# Designing a nanobody against SpoVG

The target was the bacterial putative septation protein SpoVG.

Target sequence: MKITEVKVYPSREGGRLKAYATIVFENSFIVRDLKVIEGHKGLFVSMPSRRRKDGSFRDIVHPLNSETRKMIEDMIIQEYERAQSSGDFASLKEDNQ

Starting nanobody, numbered sequentially like the target: QVQLVESGGGLVQAGGSLRLSCGASGTDDFIFDMGWYRQASGKQRELVASIQIDGEKFYADSVKGRFTISRDNAKNTVYLQMNSLKPEDTAVYYCKATVYYDYEHYDYWGQGTQVTVSS

A model of the two together, with the target as the first chain:
């Protein structure tokens, strides 16, 4: 399973939330609302999640194995670092929702 | 272990204001969401307000327009400004933090702070 596109959007909230991300698999399947986060061991990526009525959260899209998790994280973090150094982030209006 | 310390509770007359604070310590992990729940005597604990790391907020209908939640992500601290307090707001207020670690959301709770609104 191949990631064919990664877009990274800067966060305006500051702090540990650095960016939002969108990925496309096989030019055919899109995942939105991933987040690039600064943890104590460096950057990592959180998956899309939903808030339930009682305030609890569940991931609604996530990798099923560590190899796939690492692939997704590495590709998103690499794109974040490229965009940060070049100033070439994706437009927030294209993925503002 | 994540520890949550609430402050700012107390006794106030109806129409008054209080500001609750809750600081989280004891984790290097990511705190995805912070919020406030309350439990009145003889009732179930209910969600009052919460705020995610990206600033997205939730308010219960009973407090909309009167309560304001805010978050200082650098300090892992959440605040609840409670205005126009009513006797019905009397409850123990609990802070909750949701930590995201290894694909899981883990909820941690404070010990609670009493808010009493006299008529």
């Amino acid at each position: 399973m191949k990631i064919t596109e990664v877009k990274v959007y800067p966060s305006r909230e500051g702090g540990r939330l650095k960016a939002y991300a969108t990925i496309v698999f096989e030019n055919s399947f899109i995942v939105r609302d991933l987040k690039v986060i600064e943890g104590h061991k460096g950057l990592f990526v959180s998956m899309p999640s939903r808030r339930r009525k009682d305030g609890s959260f569940r991931d609604i899209v996530h990798p099923l194995n560590s190899e796939t998790r690492k692939m997704i994280e590495d590709m998103i973090i690499q794109e974040y670092e490229r965009a940060q150094s070049s100033g070439d982030f994706a437009s927030l209006k294209e993925d503002n929702q | 272990q994540v520890q949550l310390v609430e402050s700012g509770g107390g006794l106030v007359q109806a129409g008054g204001s209080l500001r609750l604070s809750c600081g989280a310590s004891g984790t290097d992990d990511f705190i995805f969401d912070m919020g406030w729940y309350r439990q009145a005597s003889g009732k179930q604990r209910e969600l009052v307000a919460s705020i995610q790391i990206d600033g997205e907020k939730f308010y219960a209908d009973s407090v909309k327009g009167r309560f304001t939640i805010s978050r200082d992500n650098a300090k892992n601290t959440v605040y609840l400004q409670m205005n126009s307090l009513k006797p019905e707001d009397t409850a123990v207020y609990y802070c909750k933090a949701t930590v995201y670690y290894d694909y899981e959301h883990y909820d941690y709770w404070g010990q609670g702070t009493q808010v009493t609104v006299s008529s």

All structures and binding effects here were computed, and only experiments could confirm them.

## Trial 1: Y103S

Y103S in the binder's CDR3 left predicted binding about the same. Neither the starting design nor this variant settled into a reliable pose, so the exchange of a ring for a small polar group could not be read through contacts. The starting design was kept.

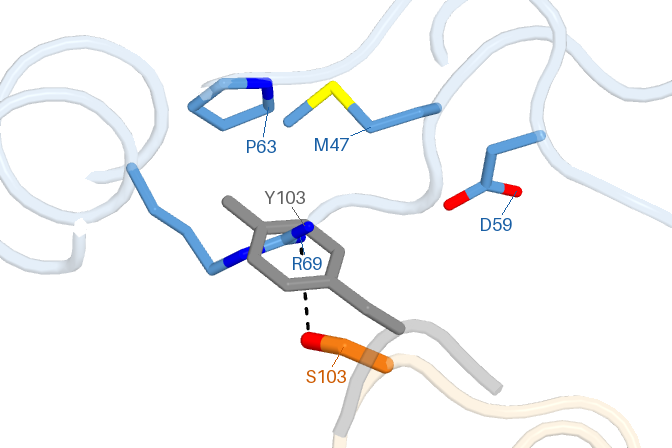
Binder replacement Y103S with target M47, D59, P63 and R69; close-ups show the old side chain in gray, the new one in orange and target residues in blue. Throughout, dashed lines are the polar contacts of just the one model drawn; the description keeps to bonds found in a majority of the models.

## Trial 2: E56D and Y103L

Combining E56D in CDR2 with Y103L in CDR3 underperformed in silico. One shortened an acidic side chain and the other made an aromatic one aliphatic. With the pose still uncertain, contacts offered no explanation, and both were dropped.

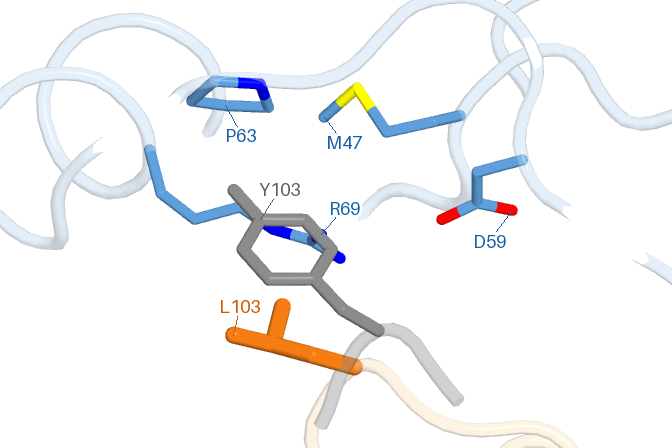
Binder Y103L with target M47, D59, P63 and R69.

## Trial 3: F32W and F58Y

F32W in CDR1 and F58Y in CDR2 were together predicted to stabilize the complex, and both were carried forward. A credible pose emerged, with binder W32 resting against the target's K35, S46, S49 and F57, and binder Y58 against target R51. Tryptophan offers a broad surface for covering strand residues, and tyrosine is a common partner for arginine. Either or both could have produced the gain.

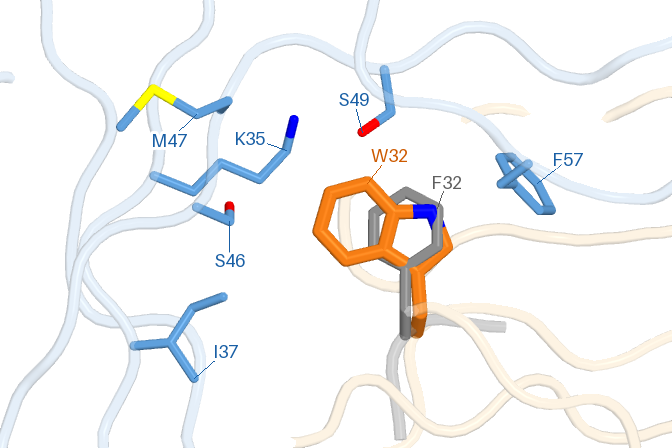
Binder F32W with target K35, I37, S46, M47, S49 and F57.

## Trial 4: E56D

On its own, E56D outperformed the best design so far in silico and was adopted. Binder E56 had made no lasting contact, whereas D56 formed a salt bridge with target R51. The charge was unchanged, so the shorter side chain probably placed it better. The same replacement had been part of a losing pair in trial 2, but that design lacked a dependable pose.

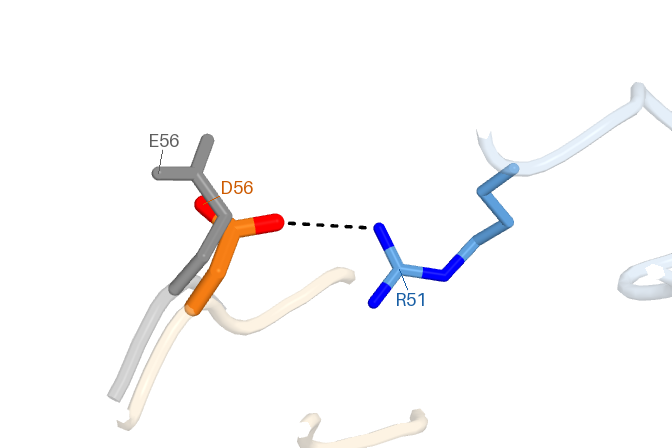
Binder E56D with target R51.

## Trial 5: D33S and Y58R

Predicted binding was weaker with D33S in CDR1 and Y58R in CDR2, and neither was kept. Serine at binder position 33 still touched target F57 but lost the aspartate's salt bridge to target R51. The new arginine lay against R51, bringing two positive charges together. Binder D56 also lost its salt bridge, and framework Y37 lost its hydrogen bond to the backbone of target D54. Both replacements plausibly made the surroundings of R51 less hospitable.

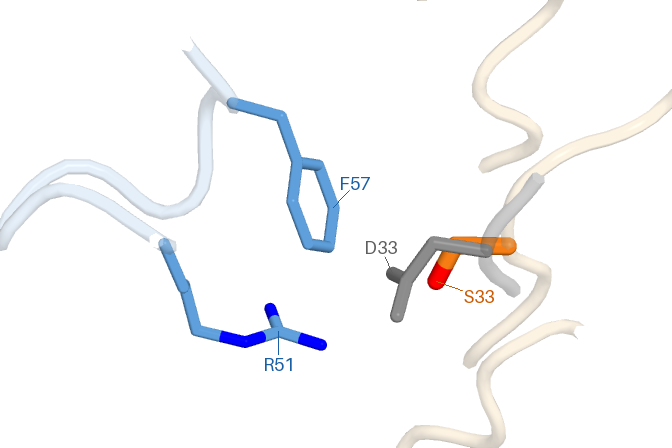
Binder D33S with target R51 and F57.

## Trial 6: F30L

F30L in CDR1 was inferior by the score and was discarded. Leucine met the same target residues as phenylalanine, R16 and I37, and binder Q52 even gained a hydrogen bond to target R51. The contacts therefore did not explain the decline.

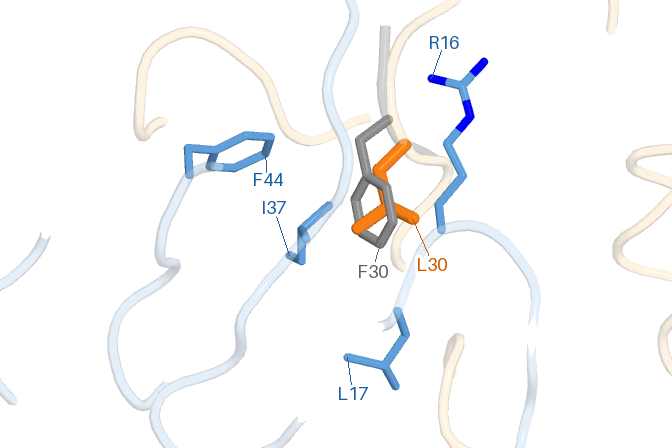
Binder F30L with target R16, L17, I37 and F44.

## Trial 7: H105Y

H105Y in CDR3 gave stronger predicted binding and joined the best design so far. Histidine had touched only target F57. Tyrosine lay along the target's F57, R58 and D59 and hydrogen-bonded to its S49 and D59. The larger ring and its hydroxyl apparently reached polar partners that histidine had missed.

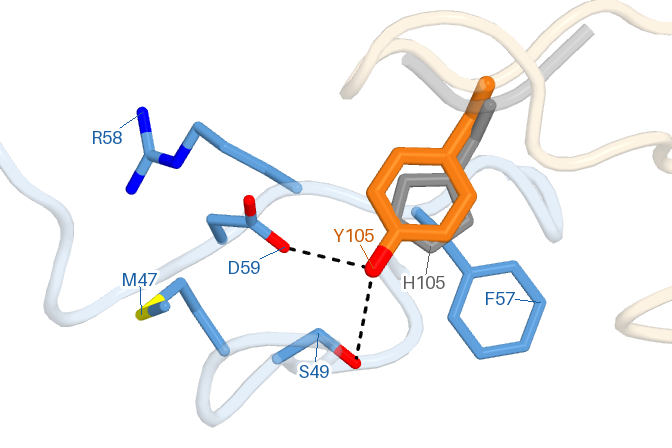
Binder H105Y with target M47, S49, F57, R58 and D59.

## Trial 8: D29S and D54N

D29S in CDR1 with D54N in CDR2 was predicted to destabilize the complex, so the pair was set aside. Binder position 29 only grazed target R16 before and after, while binder position 54 moved from target K35 to target Y20. Binder D56 lost its salt bridge to target R51, and binder Y105 no longer packed against target D59. Removing two negative charges near basic target residues may have been costly, though their effects were not separated.

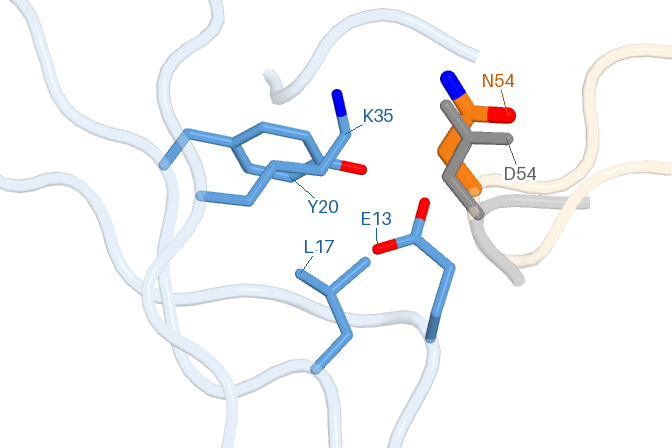
Binder D54N with target E13, L17, Y20 and K35.

## Trial 9: Y58K

The CDR2 replacement Y58K underperformed in silico, and tyrosine stayed. The ring had rested against target R51, which lysine hardly reached. Binder Y37 again lost its bond to the backbone of target D54. Together with trial 5, this suggested that a neutral ring suited the neighborhood of R51 better than a positive side chain.

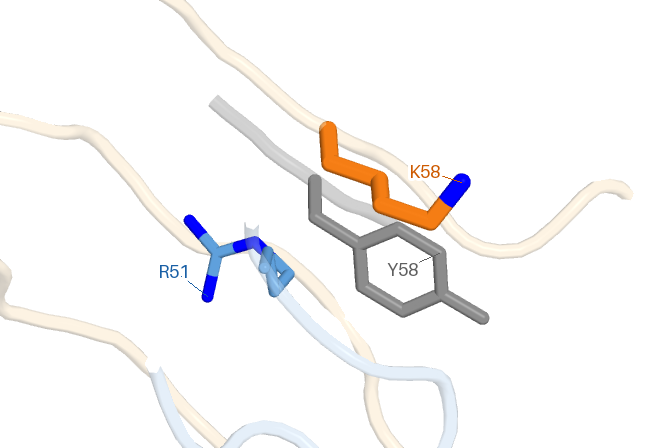
Binder Y58K with target R51.

## Trial 10: F30N and Y100R

With F30N in CDR1 and Y100R in CDR3, predicted binding was far weaker, and both were rejected. Binder F30 had covered the target's R16, I37 and F44, whereas asparagine merely brushed F44. Binder Y100 had touched target F44 and S46; arginine kept S46 and added a salt bridge to target D59, but left F44. The new ion pair apparently could not make up for taking two rings off a largely hydrophobic patch.

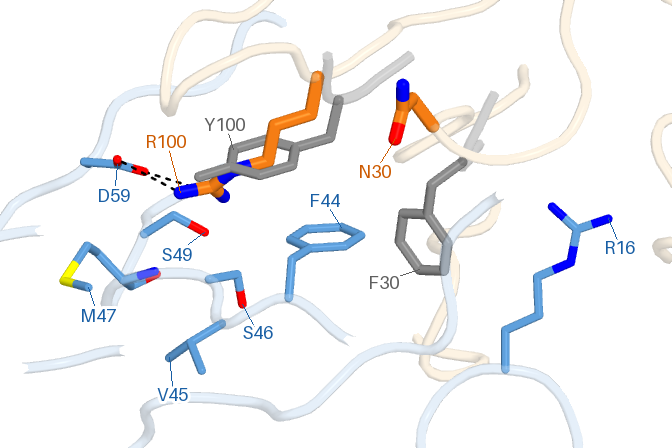
Binder Y100R and F30N with target R16, F44, V45, S46, M47, S49 and D59.

## Trial 11: D33E

D33E in CDR1 proved inferior by the score and was not retained. Glutamate preserved both the salt bridge to target R51 and the contact with target F57. However, binder W32 and D54 came away from target K35, and binder Y37 lost its hydrogen bond to the target backbone. The extra methylene may have displaced neighboring residues while keeping its own partners.

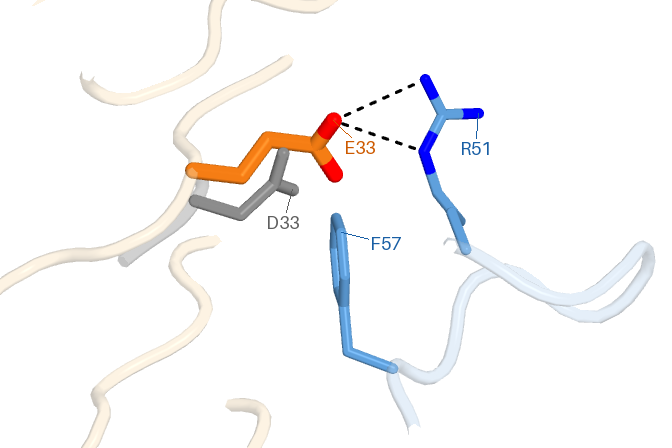
Binder D33E with target R51 and F57.

## Trial 12: Y103G

Y103G in CDR3 weakened predicted binding and was dropped. Tyrosine had leaned on R69 in a target helix, while glycine made only glancing contact with target D59 and R69. Lost packing and a more flexible loop were both plausible causes. Serine had made little difference here in trial 1, but there had then been no established interface to disturb.

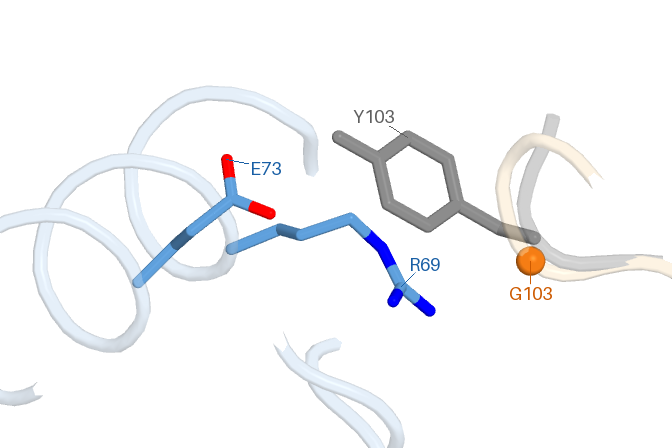
Binder Y103G with target R69 and E73.

## Trial 13: Q52A

Q52A in CDR2 was superior by the score and was carried forward. Glutamine had packed against target F57, whereas alanine only skimmed target R51 and F57. Meanwhile, binder D56 gained a backbone hydrogen bond with R51. Trimming the side chain may have let the loop settle around that arginine, a gain that outweighed the lost direct contact.

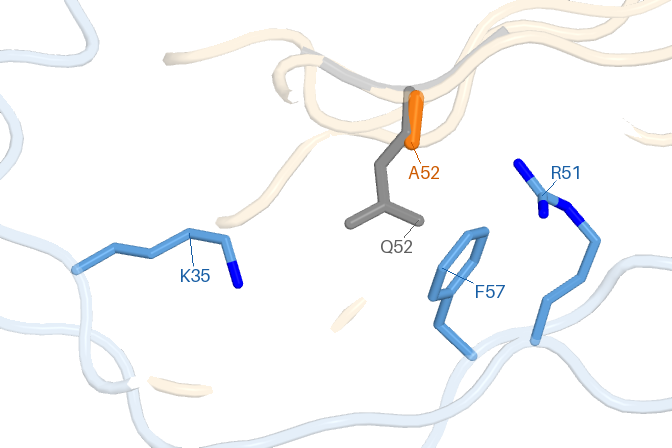
Binder Q52A with target K35, R51 and F57.

## Trial 14: I53F and V99L

The pair I53F in CDR2 and V99L in CDR3 was predicted to stabilize the complex, and both entered the best design so far. Isoleucine had touched only target L17, while phenylalanine spanned target L17 and I37. Binder D54 shifted from target K35 to L17, binder W32 also left K35, and binder Y100 left target S46. Position 99 had no persistent target contact with either side chain. Wider hydrophobic coverage by F53 was a plausible explanation, but an indirect contribution from L99 could not be excluded.

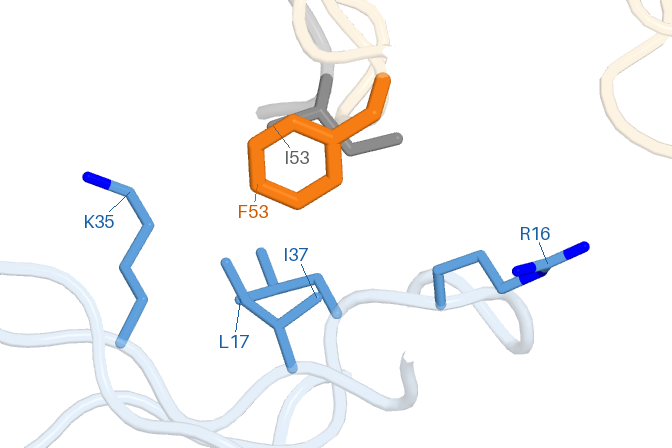
Binder I53F with target R16, L17, K35 and I37.

## Trial 15: D56T

Predicted binding fell with D56T in CDR2, so aspartate remained. It had held target R51 through a salt bridge and a backbone hydrogen bond. Threonine scarcely touched R51, and binder Y58 lost its contact there too. Alongside trial 4, this pointed to a need for both negative charge and a short side chain.

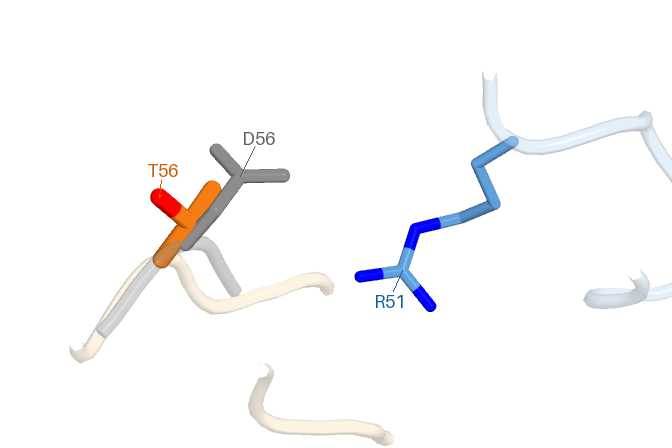
Binder D56T with target R51.

## Trial 16: F30L and D107E

F30L in CDR1 with D107E in CDR3 performed about equally in silico, and the best design so far was unchanged. Leucine kept target R16 and I37 but lost F44, while either acid at binder position 107 only grazed target S56. Binder D28 gained a backbone hydrogen bond with target R16 and binder Y100 regained target S46, but binder W32 left target I37 and binder D54 left target L17. These changes may have balanced out. Because the background also differed from trial 6, D107E could not be credited with offsetting F30L.

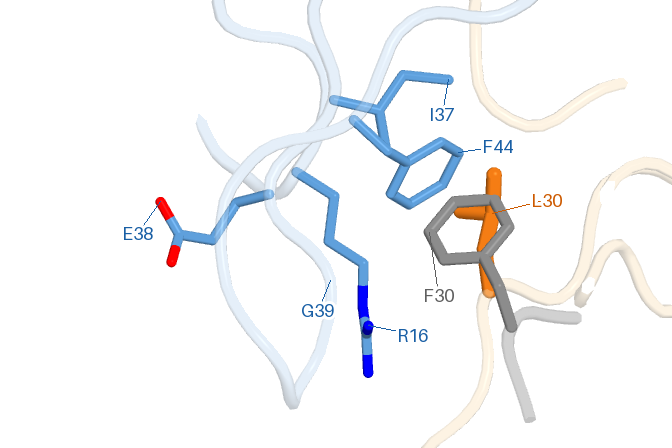
Binder F30L with target R16, I37, E38, G39 and F44.

## Trial 17: F53Y

F53Y in CDR2 was predicted to destabilize the complex and was not adopted. The ring kept target L17 but traded target I37 for K35. Binder F30, W32 and D54 lost their contacts with target F44, I37 and L17, respectively. New hydrogen bonds, from binder D28 to target R16 and binder Y103 to target E73, did not compensate. The added hydroxyl probably fitted poorly in this nonpolar cluster.

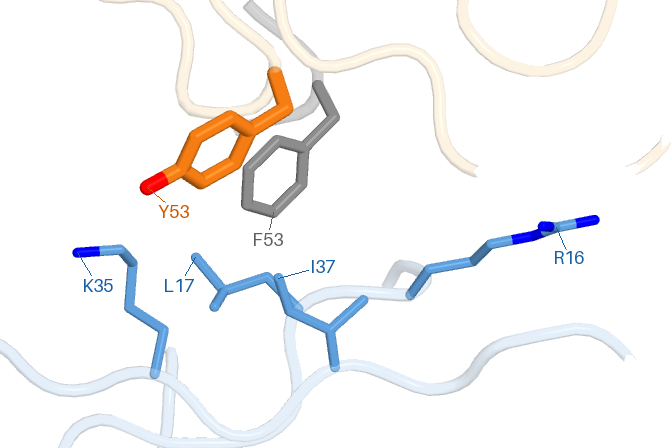
Binder F53Y with target R16, L17, K35 and I37.

## The final design

The best design overall came from trial 14 and carried F32W, Q52A, I53F, E56D, F58Y, V99L and H105Y. It far outperformed the start in silico, with a confidently modelled interface.

Final sequence: QVQLVESGGGLVQAGGSLRLSCGASGTDDFIWDMGWYRQASGKQRELVASIAFDGDKYYADSVKGRFTISRDNAKNTVYLQMNSLKPEDTAVYYCKATLYYDYEYYDYWGQGTQVTVSS

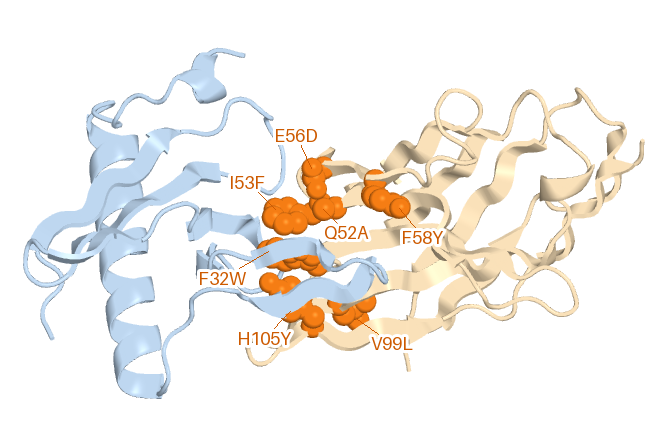
The whole final complex, with the target in pale blue, the binder in pale orange and side chains that differ from the start as orange spheres.

## What the predictions favor against SpoVG

Around target R51, the predictions favored short acids at binder positions 33 and 56, tyrosine at 58 and a small residue at 52. Binder S50 added a hydrogen bond to the same arginine.

The hydrophobic patch of target L17, I37 and F44 was best covered by aromatic side chains: binder F30, W32, F53 and Y100, with W32 also reaching target F57. Tyrosine suited binder position 105, along target F57 to D59, and position 103, against target R69. Binder Y37 and K96 supplied hydrogen bonds to the backbone of target D54 and G55, respectively.

The predictions argued against positive charge at binder position 58, a longer or neutral side chain at 56, glutamate at 33, a hydroxyl on the ring at 53 and glycine at 103. Paired replacements also cautioned against removing the acids at 29 and 54 together and, most strongly, against exchanging both rings at 30 and 100 for polar or charged side chains.